Interviewer: What is the target, and where is the site?

Designer: It is a DUF2059 domain-containing protein from Flavobacteriaceae, possibly just one domain of it. The site is mostly helical, mixing hydrophobic side chains with polar and charged ones.

Interviewer: Here is the target sequence: MKKTILLTIVFFLGSFITVRAQDEAFVQDAFKLTKMSLSGSIEASMSQVYTMIPEDNVEAFKKELQPIMDDFYMKLAKKSTEYYTHEEVKELLNFYNSELGKKSLKVQEKMTKESMGMAQELNMKIMPLIQKYSK

And here is the starting minibinder, 81 residues long: DDDDDDVVLFLIFLFNFIFFPIAFNILTDALILVSIRKERGDDDDDDDDDELLSSQVDFALDILDDGREENEELLRKLRSN

Predicted starting complex, target first:
Amino acid sequence: MKKTILLTIVFFLGSFITVRAQDEAFVQDAFKLTKMSLSGSIEASMSQVYTMIPEDNVEAFKKELQPIMDDFYMKLAKKSTEYYTHEEVKELLNFYNSELGKKSLKVQEKMTKESMGMAQELNMKIMPLIQKYSK
Amino acid sequence: DDDDDDVVLFLIFLFNFIFFPIAFNILTDALILVSIRKERGDDDDDDDDDELLSSQVDFALDILDDGREENEELLRKLRSN
Repeated sequence: MKKTILLTIVFFLGSFITVRAQDEAFVQDAFKLTKMSLSGSIEASMSQVYTMIPEDNVEAFKKELQPIMDDFYMKLAKKSTEYYTHEEVKELLNFYNSELGKKSLKVQEKMTKESMGMAQELNMKIMPLIQKYSK
Repeated sequence: DDDDDDVVLFLIFLFNFIFFPIAFNILTDALILVSIRKERGDDDDDDDDDELLSSQVDFALDILDDGREENEELLRKLRSN
């Protein structure tokens, strides 16, 4: 009787440990996916900030920026686990490791860079018009 | 100062170029998952696909709301100076 109760308690405690390990693996897979899928597009956006930094300071700035961005990616990854299952994260990881998936990420990065340039050109054309009609 | 105002406005512009691409990537991933499931033949039930797409729209909206909150915090810092 008492021995059976003790074995049941040990079994339940072991189950908690197993569940915790799976949750950690899920978060780490989500973190890998988040960095893989977004880092190119976000780096393209950050490139405008680098032009504001004196050239001699850019590498120091990037070094201090890295842990800030990694924390941001971890927060996104944890948030994503509220919306994706672990199986879905693994399916997306498999896709982005394929040749088509790798091309998709490169295209997304290129489109982000080009969209910023196009927005800057549009703003240069719109600003004189705004000034003309705001008087 | 006008230089501080310009920096804050630039940061707001930059955050829009961070948060909107994130939202689009989330929606793209949802379409990839739907496509993988349809090609694999696992899912003949459109209700499961609708639930997935609805969940990913909620995720994208949550991300955009986070971006809006960051913009409001930056504006408060500008106004407090």

How do they meet?

Designer: The binder's first helix runs past target M52, I42, L38 and L92, while its second meets target K79, Y83 and Y84. Every structure here, and every gain, loss or neutral effect, is a computational estimate rather than a measurement.

Interviewer: Each candidate mutates the binder and is compared with the incumbent, the best design so far. What does F10M+I36Y+D66R do?

Designer: Predicted affinity falls, and the model cannot place the binder reliably. Originally, F10 rests against target M52, I36 grazes E91 and F95, and D66 forms a salt bridge with K79. Arginine might repel that lysine, but the mutations cannot be separated.

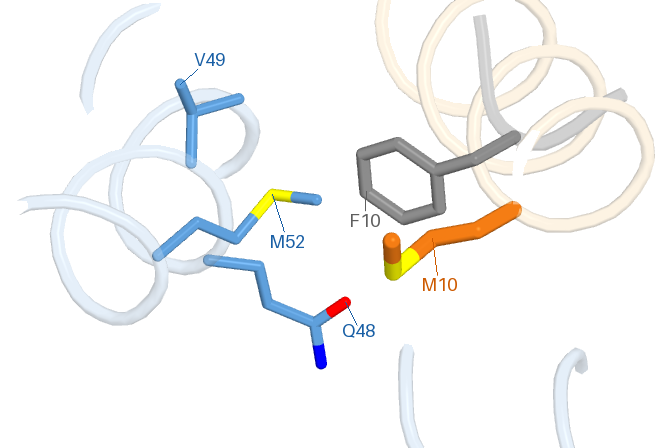
F10M near target Q48, V49 and M52, with the old side chain gray, the new one orange and target residues blue. Each close-up shows one of several predicted models, with close polar atoms joined by dashes; a bond that most other predictions lack is treated as absent in the text.

Interviewer: And F17L+I26T+I32V+L52Y?

Designer: This candidate is less likely to bind, by the model, and its position is also uncertain. The starting F17 contacts target M116 and A119, and I32 sits against L92, F95 and Y96. Shrinking both may sacrifice hydrophobic burial. Binder I26 and L52 are only marginal contacts beforehand.

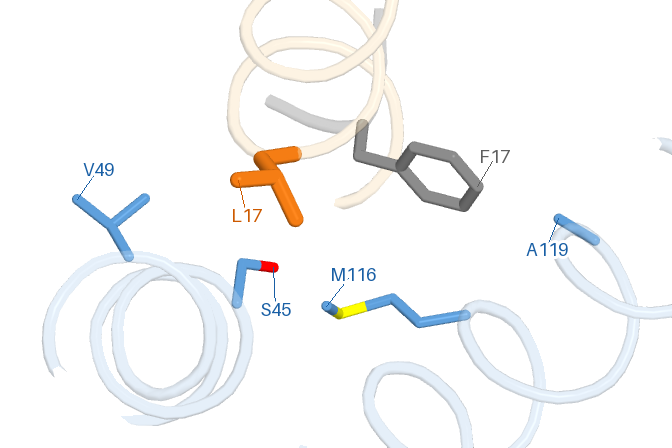
F17L beside target S45, V49, M116 and A119.

Interviewer: What about F19Y+N25Q+V34I?

Designer: Predicted affinity rises, making this the incumbent. Q25 keeps the contact with target L38, adds S37 and hydrogen-bonds to Y96, plausibly because glutamine reaches farther than asparagine. Y19 gives up steady contact with target F72, and position 34 has no lasting contact either way. Q25 is the likeliest contributor, though it is not isolated.

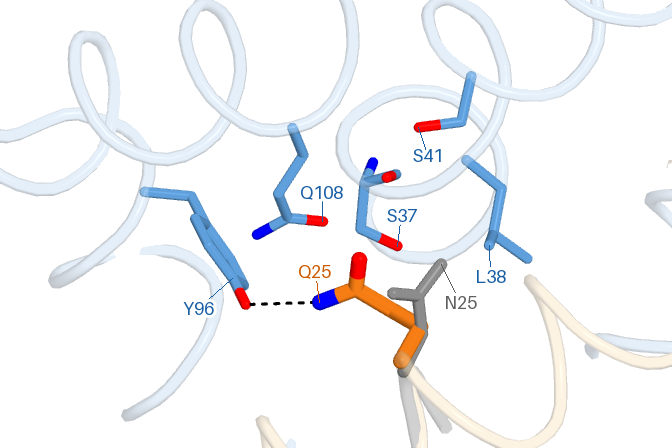
N25Q among target S37, L38, S41, Y96 and Q108.

Interviewer: How does F17W+I22Q compare?

Designer: The modelled interaction gets weaker. W17 keeps target M116 and a backbone hydrogen bond to S45 but loses A119. Q22 retains target L38 and L76 while losing I42 and F72. A polar amide probably suits that hydrophobic patch poorly.

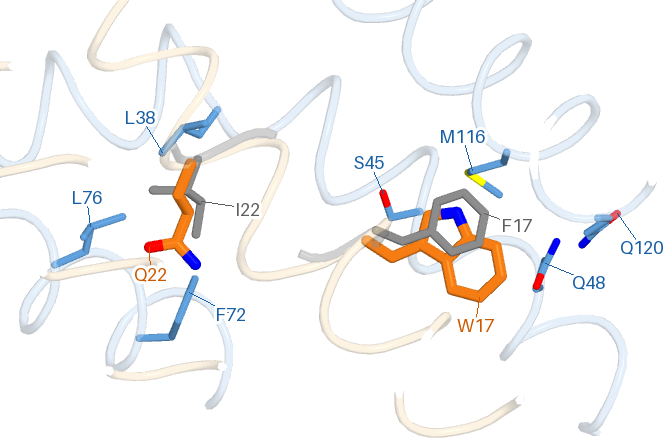
F17W+I22Q with target L38, S45, Q48, F72, L76, M116 and Q120.

Interviewer: What happens with F13Y+R37Q+D66N+R79N?

Designer: That combination is expected to hurt. Neutralizing binder R37 and D66 removes their salt bridges to target E88 and K79, a plausible cause. Y13 also loses target Q120 and N123, keeping Q48. Binder position 79 makes no consistent contact in either form.

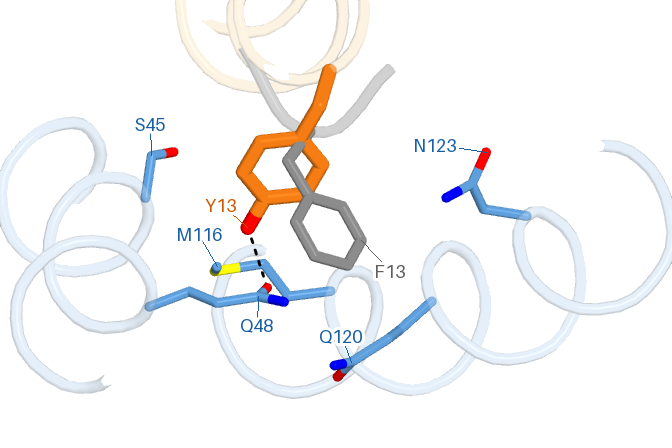
F13Y near target S45, Q48, M116, Q120 and N123.

Interviewer: And I22L+Q25M+D62H?

Designer: Predicted affinity is much lower. Leucine at 22 keeps only target L76, losing L38, I42 and F72, so shape may matter as well as hydrophobicity. M25 still meets target S37 and L38 but loses the Y96 hydrogen bond. H62 gives up the K79 salt bridge and Y83 hydrogen bond, and binder D66 loses K79 too.

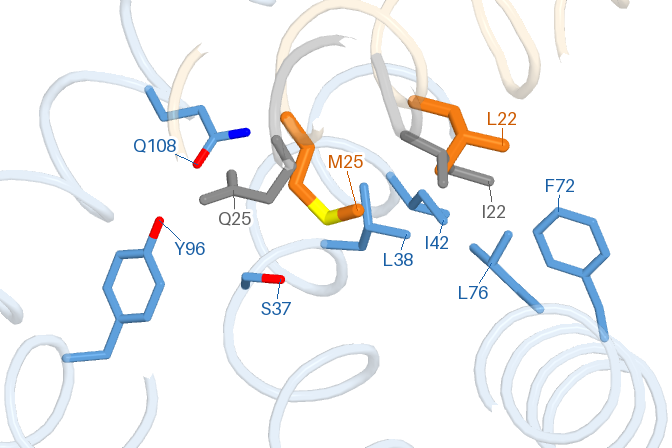
Q25M+I22L with target S37, L38, I42, F72, L76, Y96 and Q108.

Interviewer: What does Q25L+R37P bring?

Designer: A weaker modelled interaction. Leucine preserves contact with target S37 and L38 but cannot hydrogen-bond to Y96. Proline removes the salt bridge to target E88 and may distort the helix, since nearby binder R40 also loses its bridge to E91.

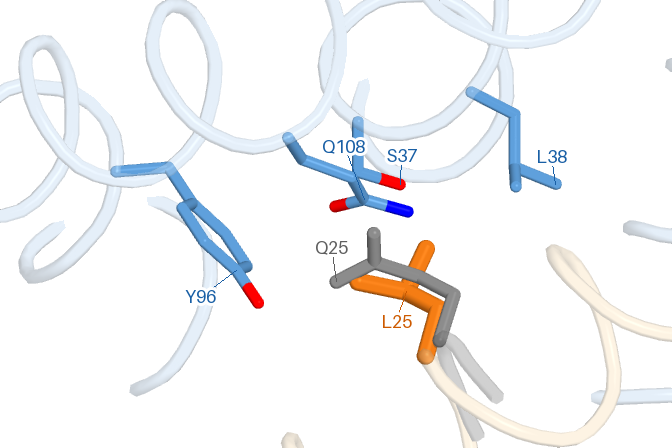
Q25L beside target S37, L38, Y96 and Q108.

Interviewer: How about P21S+L52Q+F59H?

Designer: Predicted affinity is about unchanged, so the incumbent stays. Binder positions 21 and 52 remain peripheral. H59 holds target S80 and Y83 but loses K79 and Y84. In the first helix, F17 loses target S45 and A119 while F10, L14 and I18 gain contacts, which may balance things out.

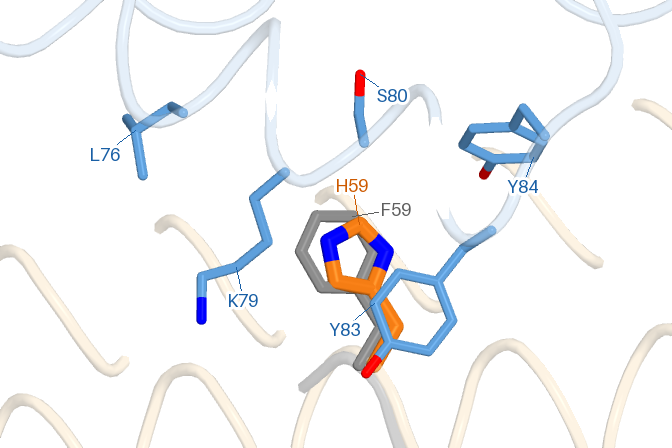
F59H with target L76, K79, S80, Y83 and Y84.

Interviewer: And V7I+P21L+E39A+Q56N?

Designer: The candidate is more likely to bind, by the model, and becomes the incumbent. I7 now reaches target M52, and L21 settles against S41 and T112, where proline only brushes L38. Added nonpolar contact and a more regular helix could both contribute. N56 keeps the hydrogen bond to target Y84 but drops the one to Y83's backbone, while position 39 remains without a steady partner.

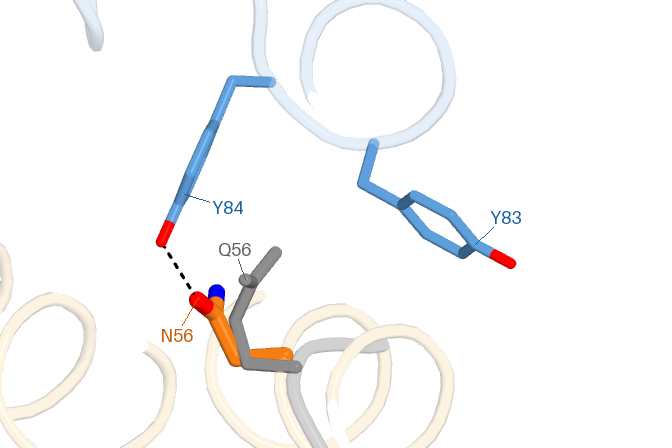
Q56N beside target Y83 and Y84.

Interviewer: What follows from Y19L+L33I+R37S?

Designer: Predicted affinity falls. Serine cannot replace arginine's salt bridge to target E88, and I33 keeps Y84, E88 and L92 but loses E91. Both changes loosen the same area, which may explain the decline. Position 19 loses only a faint contact with target F72.

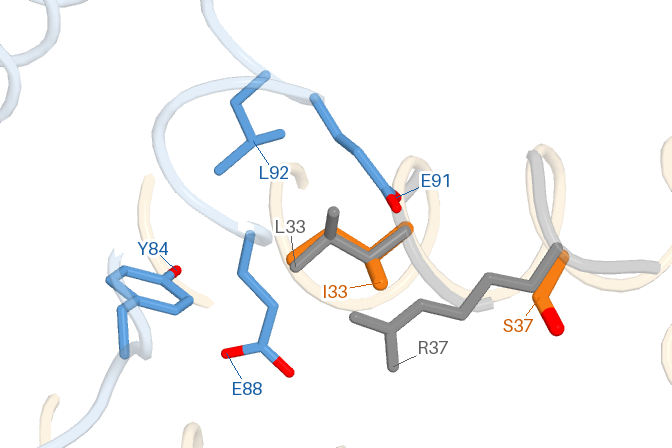
L33I+R37S with target Y84, E88, E91 and L92.

Interviewer: What about D29V+R37H+S55V+D62I?

Designer: The modelled interaction is weaker. V29 gains target Y84 but loses the Y96 hydrogen bond, and V55 trades a hydrogen bond to Y83's backbone for nonpolar contact. H37 hydrogen-bonds to target E91 instead of bridging to E88. With I62, the salt bridges from positions 62 and 66 to K79 disappear. The new contacts apparently do not repay these losses.

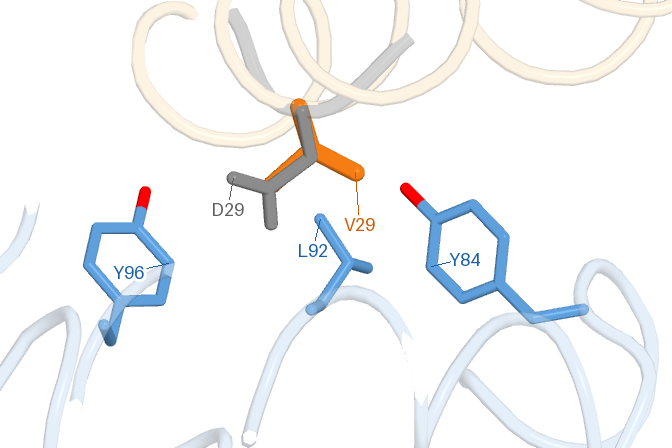
D29V near target Y84, L92 and Y96.

Interviewer: And L33V+F59M?

Designer: They are expected to hurt. Valine retains target L92 but no longer reaches Y84, E88 or E91. Methionine keeps target S80 and Y83 while losing K79 and Y84. Both withdraw from Y84, suggesting that larger side chains cover this area better.

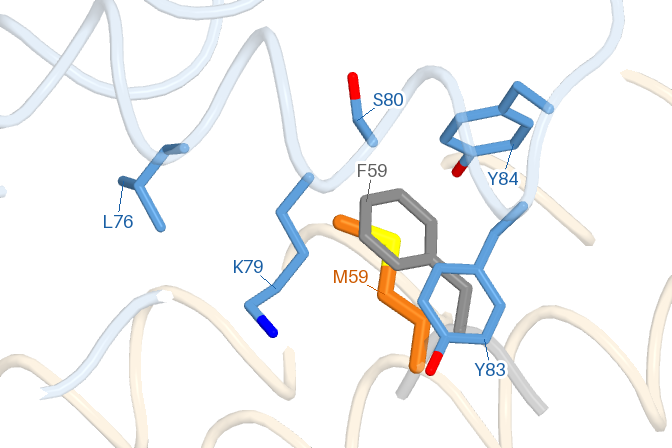
F59M among target L76, K79, S80, Y83 and Y84.

Interviewer: How does F10P+Q25P+S55T+N56H fare?

Designer: Predicted affinity falls sharply. P10 loses target Q48, and P25 loses S37 and the Y96 hydrogen bond. Both prolines lie within the first helix and may disrupt its backbone. T55 and H56 still touch target Y83 and Y84, respectively, but without the earlier hydrogen bonds.

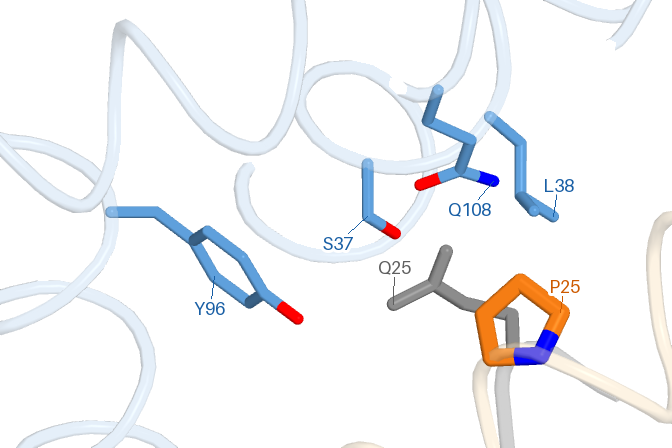
Q25P with target S37, L38, Y96 and Q108.

Interviewer: What does I18R+Q25Y+L33A+R37T do?

Designer: The candidate is far less likely to bind, by the model, and has no dependable bound structure. Arginine puts a charge where I18 meets target I42 and M46, and bulky tyrosine replaces Q25. The other mutations shorten side chains that reach target E88. Any of these could contribute.

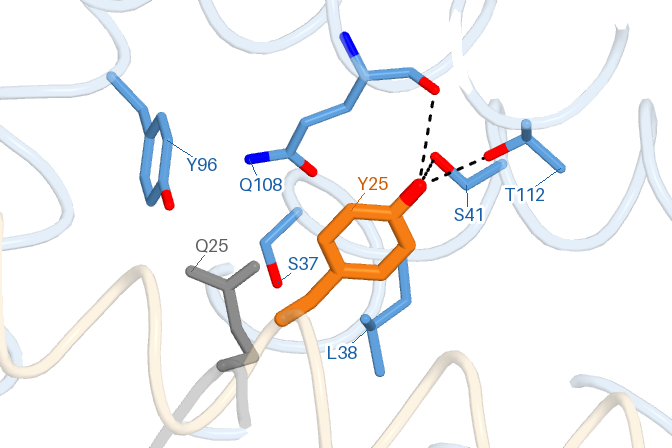
Q25Y near target S37, L38, S41, Y96, Q108 and T112.

Interviewer: And I7T+L33V+F59N?

Designer: Predicted affinity is lower. T7 still meets target M52, but V33 loses Y84 and E91, and N59 keeps only Y83. Binder N56 also loses its hydrogen bond to Y84. Again, smaller residues at 33 and 59 seem to leave that region poorly covered.

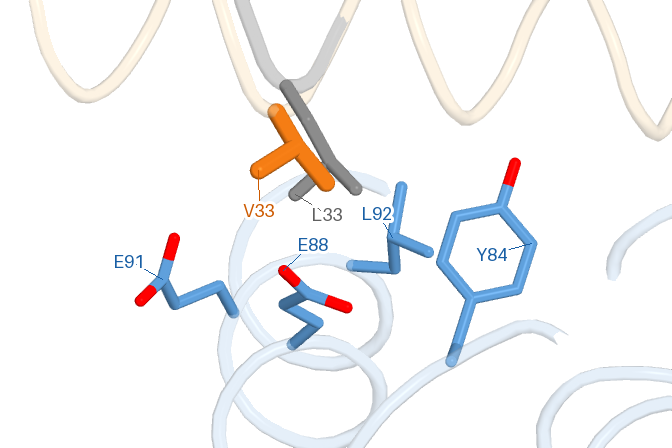
L33V beside target Y84, E88, E91 and L92.

Interviewer: What about D44F+D49A?

Designer: These mutations are expected to help, and they join the incumbent. Position 44 is in a binder loop and 49 is in the second helix. Neither touches the target consistently before or after, so contacts do not explain the gain. Removing charge from this aspartate-rich stretch might ease repulsion within the binder.

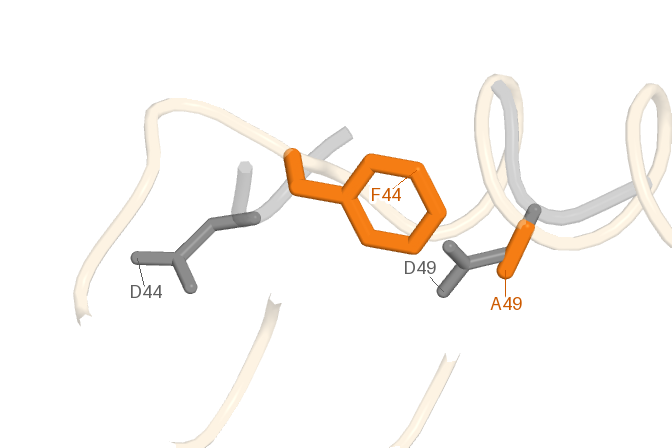
D44F+D49A, with no target residue close enough to be drawn.

Interviewer: And I36Y+L52N?

Designer: The modelled interaction gets much weaker. Yet tyrosine turns isoleucine's light touch on target E91 and F95 into closer contact and hydrogen-bonds to F95's backbone. Binder position 52 just skims target E88 either way. The contacts leave this drop unexplained.

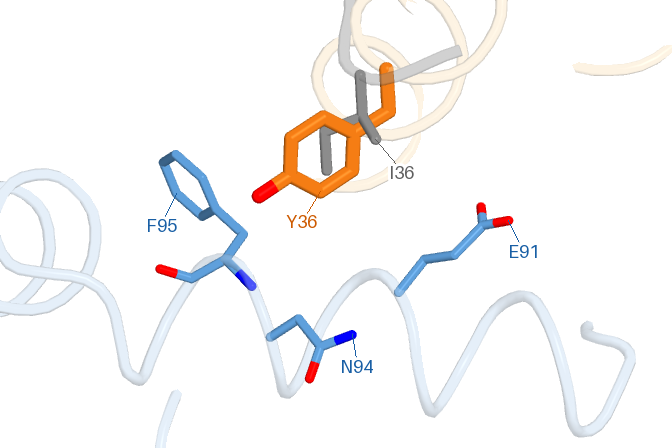
I36Y near target E91, N94 and F95.

Interviewer: What happens with Y19Q+I36R+D62L?

Designer: Predicted affinity falls. Q19 loses a faint contact with target F72, and R36 leans against F95. L62 still touches target K79 and Y83, but without aspartate's salt bridge and hydrogen bond. Binder I63 and D66 lose K79 as well, suggesting that D62 helps organize this patch.

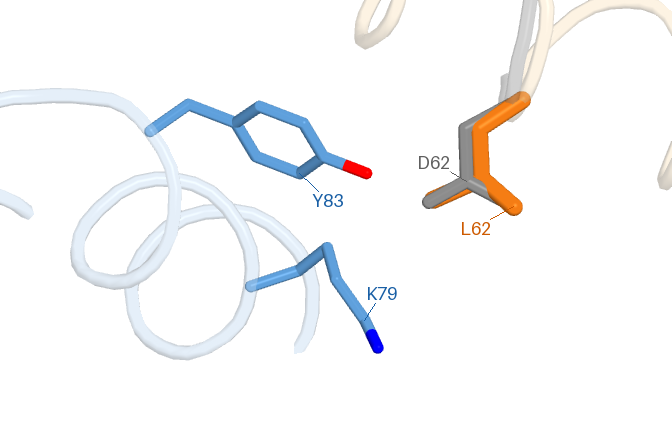
D62L beside target K79 and Y83.

Interviewer: Which design comes out best overall?

Designer: The one carrying V7I+F19Y+P21L+N25Q+V34I+E39A+D44F+D49A+Q56N. Its predicted affinity is far higher than the start's, and its interface is confidently modelled. Its sequence is: DDDDDDIVLFLIFLFNFIYFLIAFQILTDALILISIRKARGDDFDDDDADELLSSNVDFALDILDDGREENEELLRKLRSN

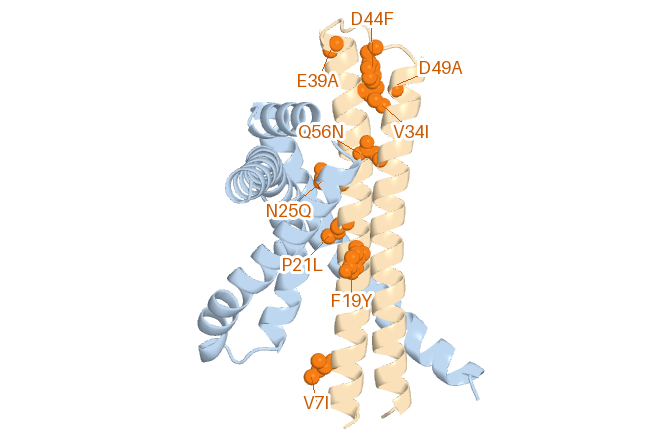
The whole final complex, with the target pale blue, the binder pale orange and side chains that differ from the start as orange spheres.

Interviewer: So what does this target want from a binder?

Designer: The predictions favor a hydrophobic face along the first helix. Binder I7 and F10 meet target M52, F13 and F17 meet M116, I18 meets I42, and L21 meets S41 and T112. Binder I22 fits against target L38, F72 and L76, while I32 and L33 cover L92 and its neighbours. On the second helix, aromatic F59 spans target K79, S80, Y83 and Y84.

They also favor matched polar partners: binder Q25 and D29 for target Y96, N56 for Y84, R37 and R40 for E88 and E91, and D62 and D66 for K79. Away from the interface, replacing binder D44 and D49 is favored.

Interviewer: And what should be avoided?

Designer: The predictions argue against new prolines in the first helix, swapping out I22, shrinking L33, and removing the charges at 37, 62 or 66. Extra contact from a large residue at 36 brings no predicted gain in these candidates either. Since the mutations all come in groups, each preference for a single position remains an inference.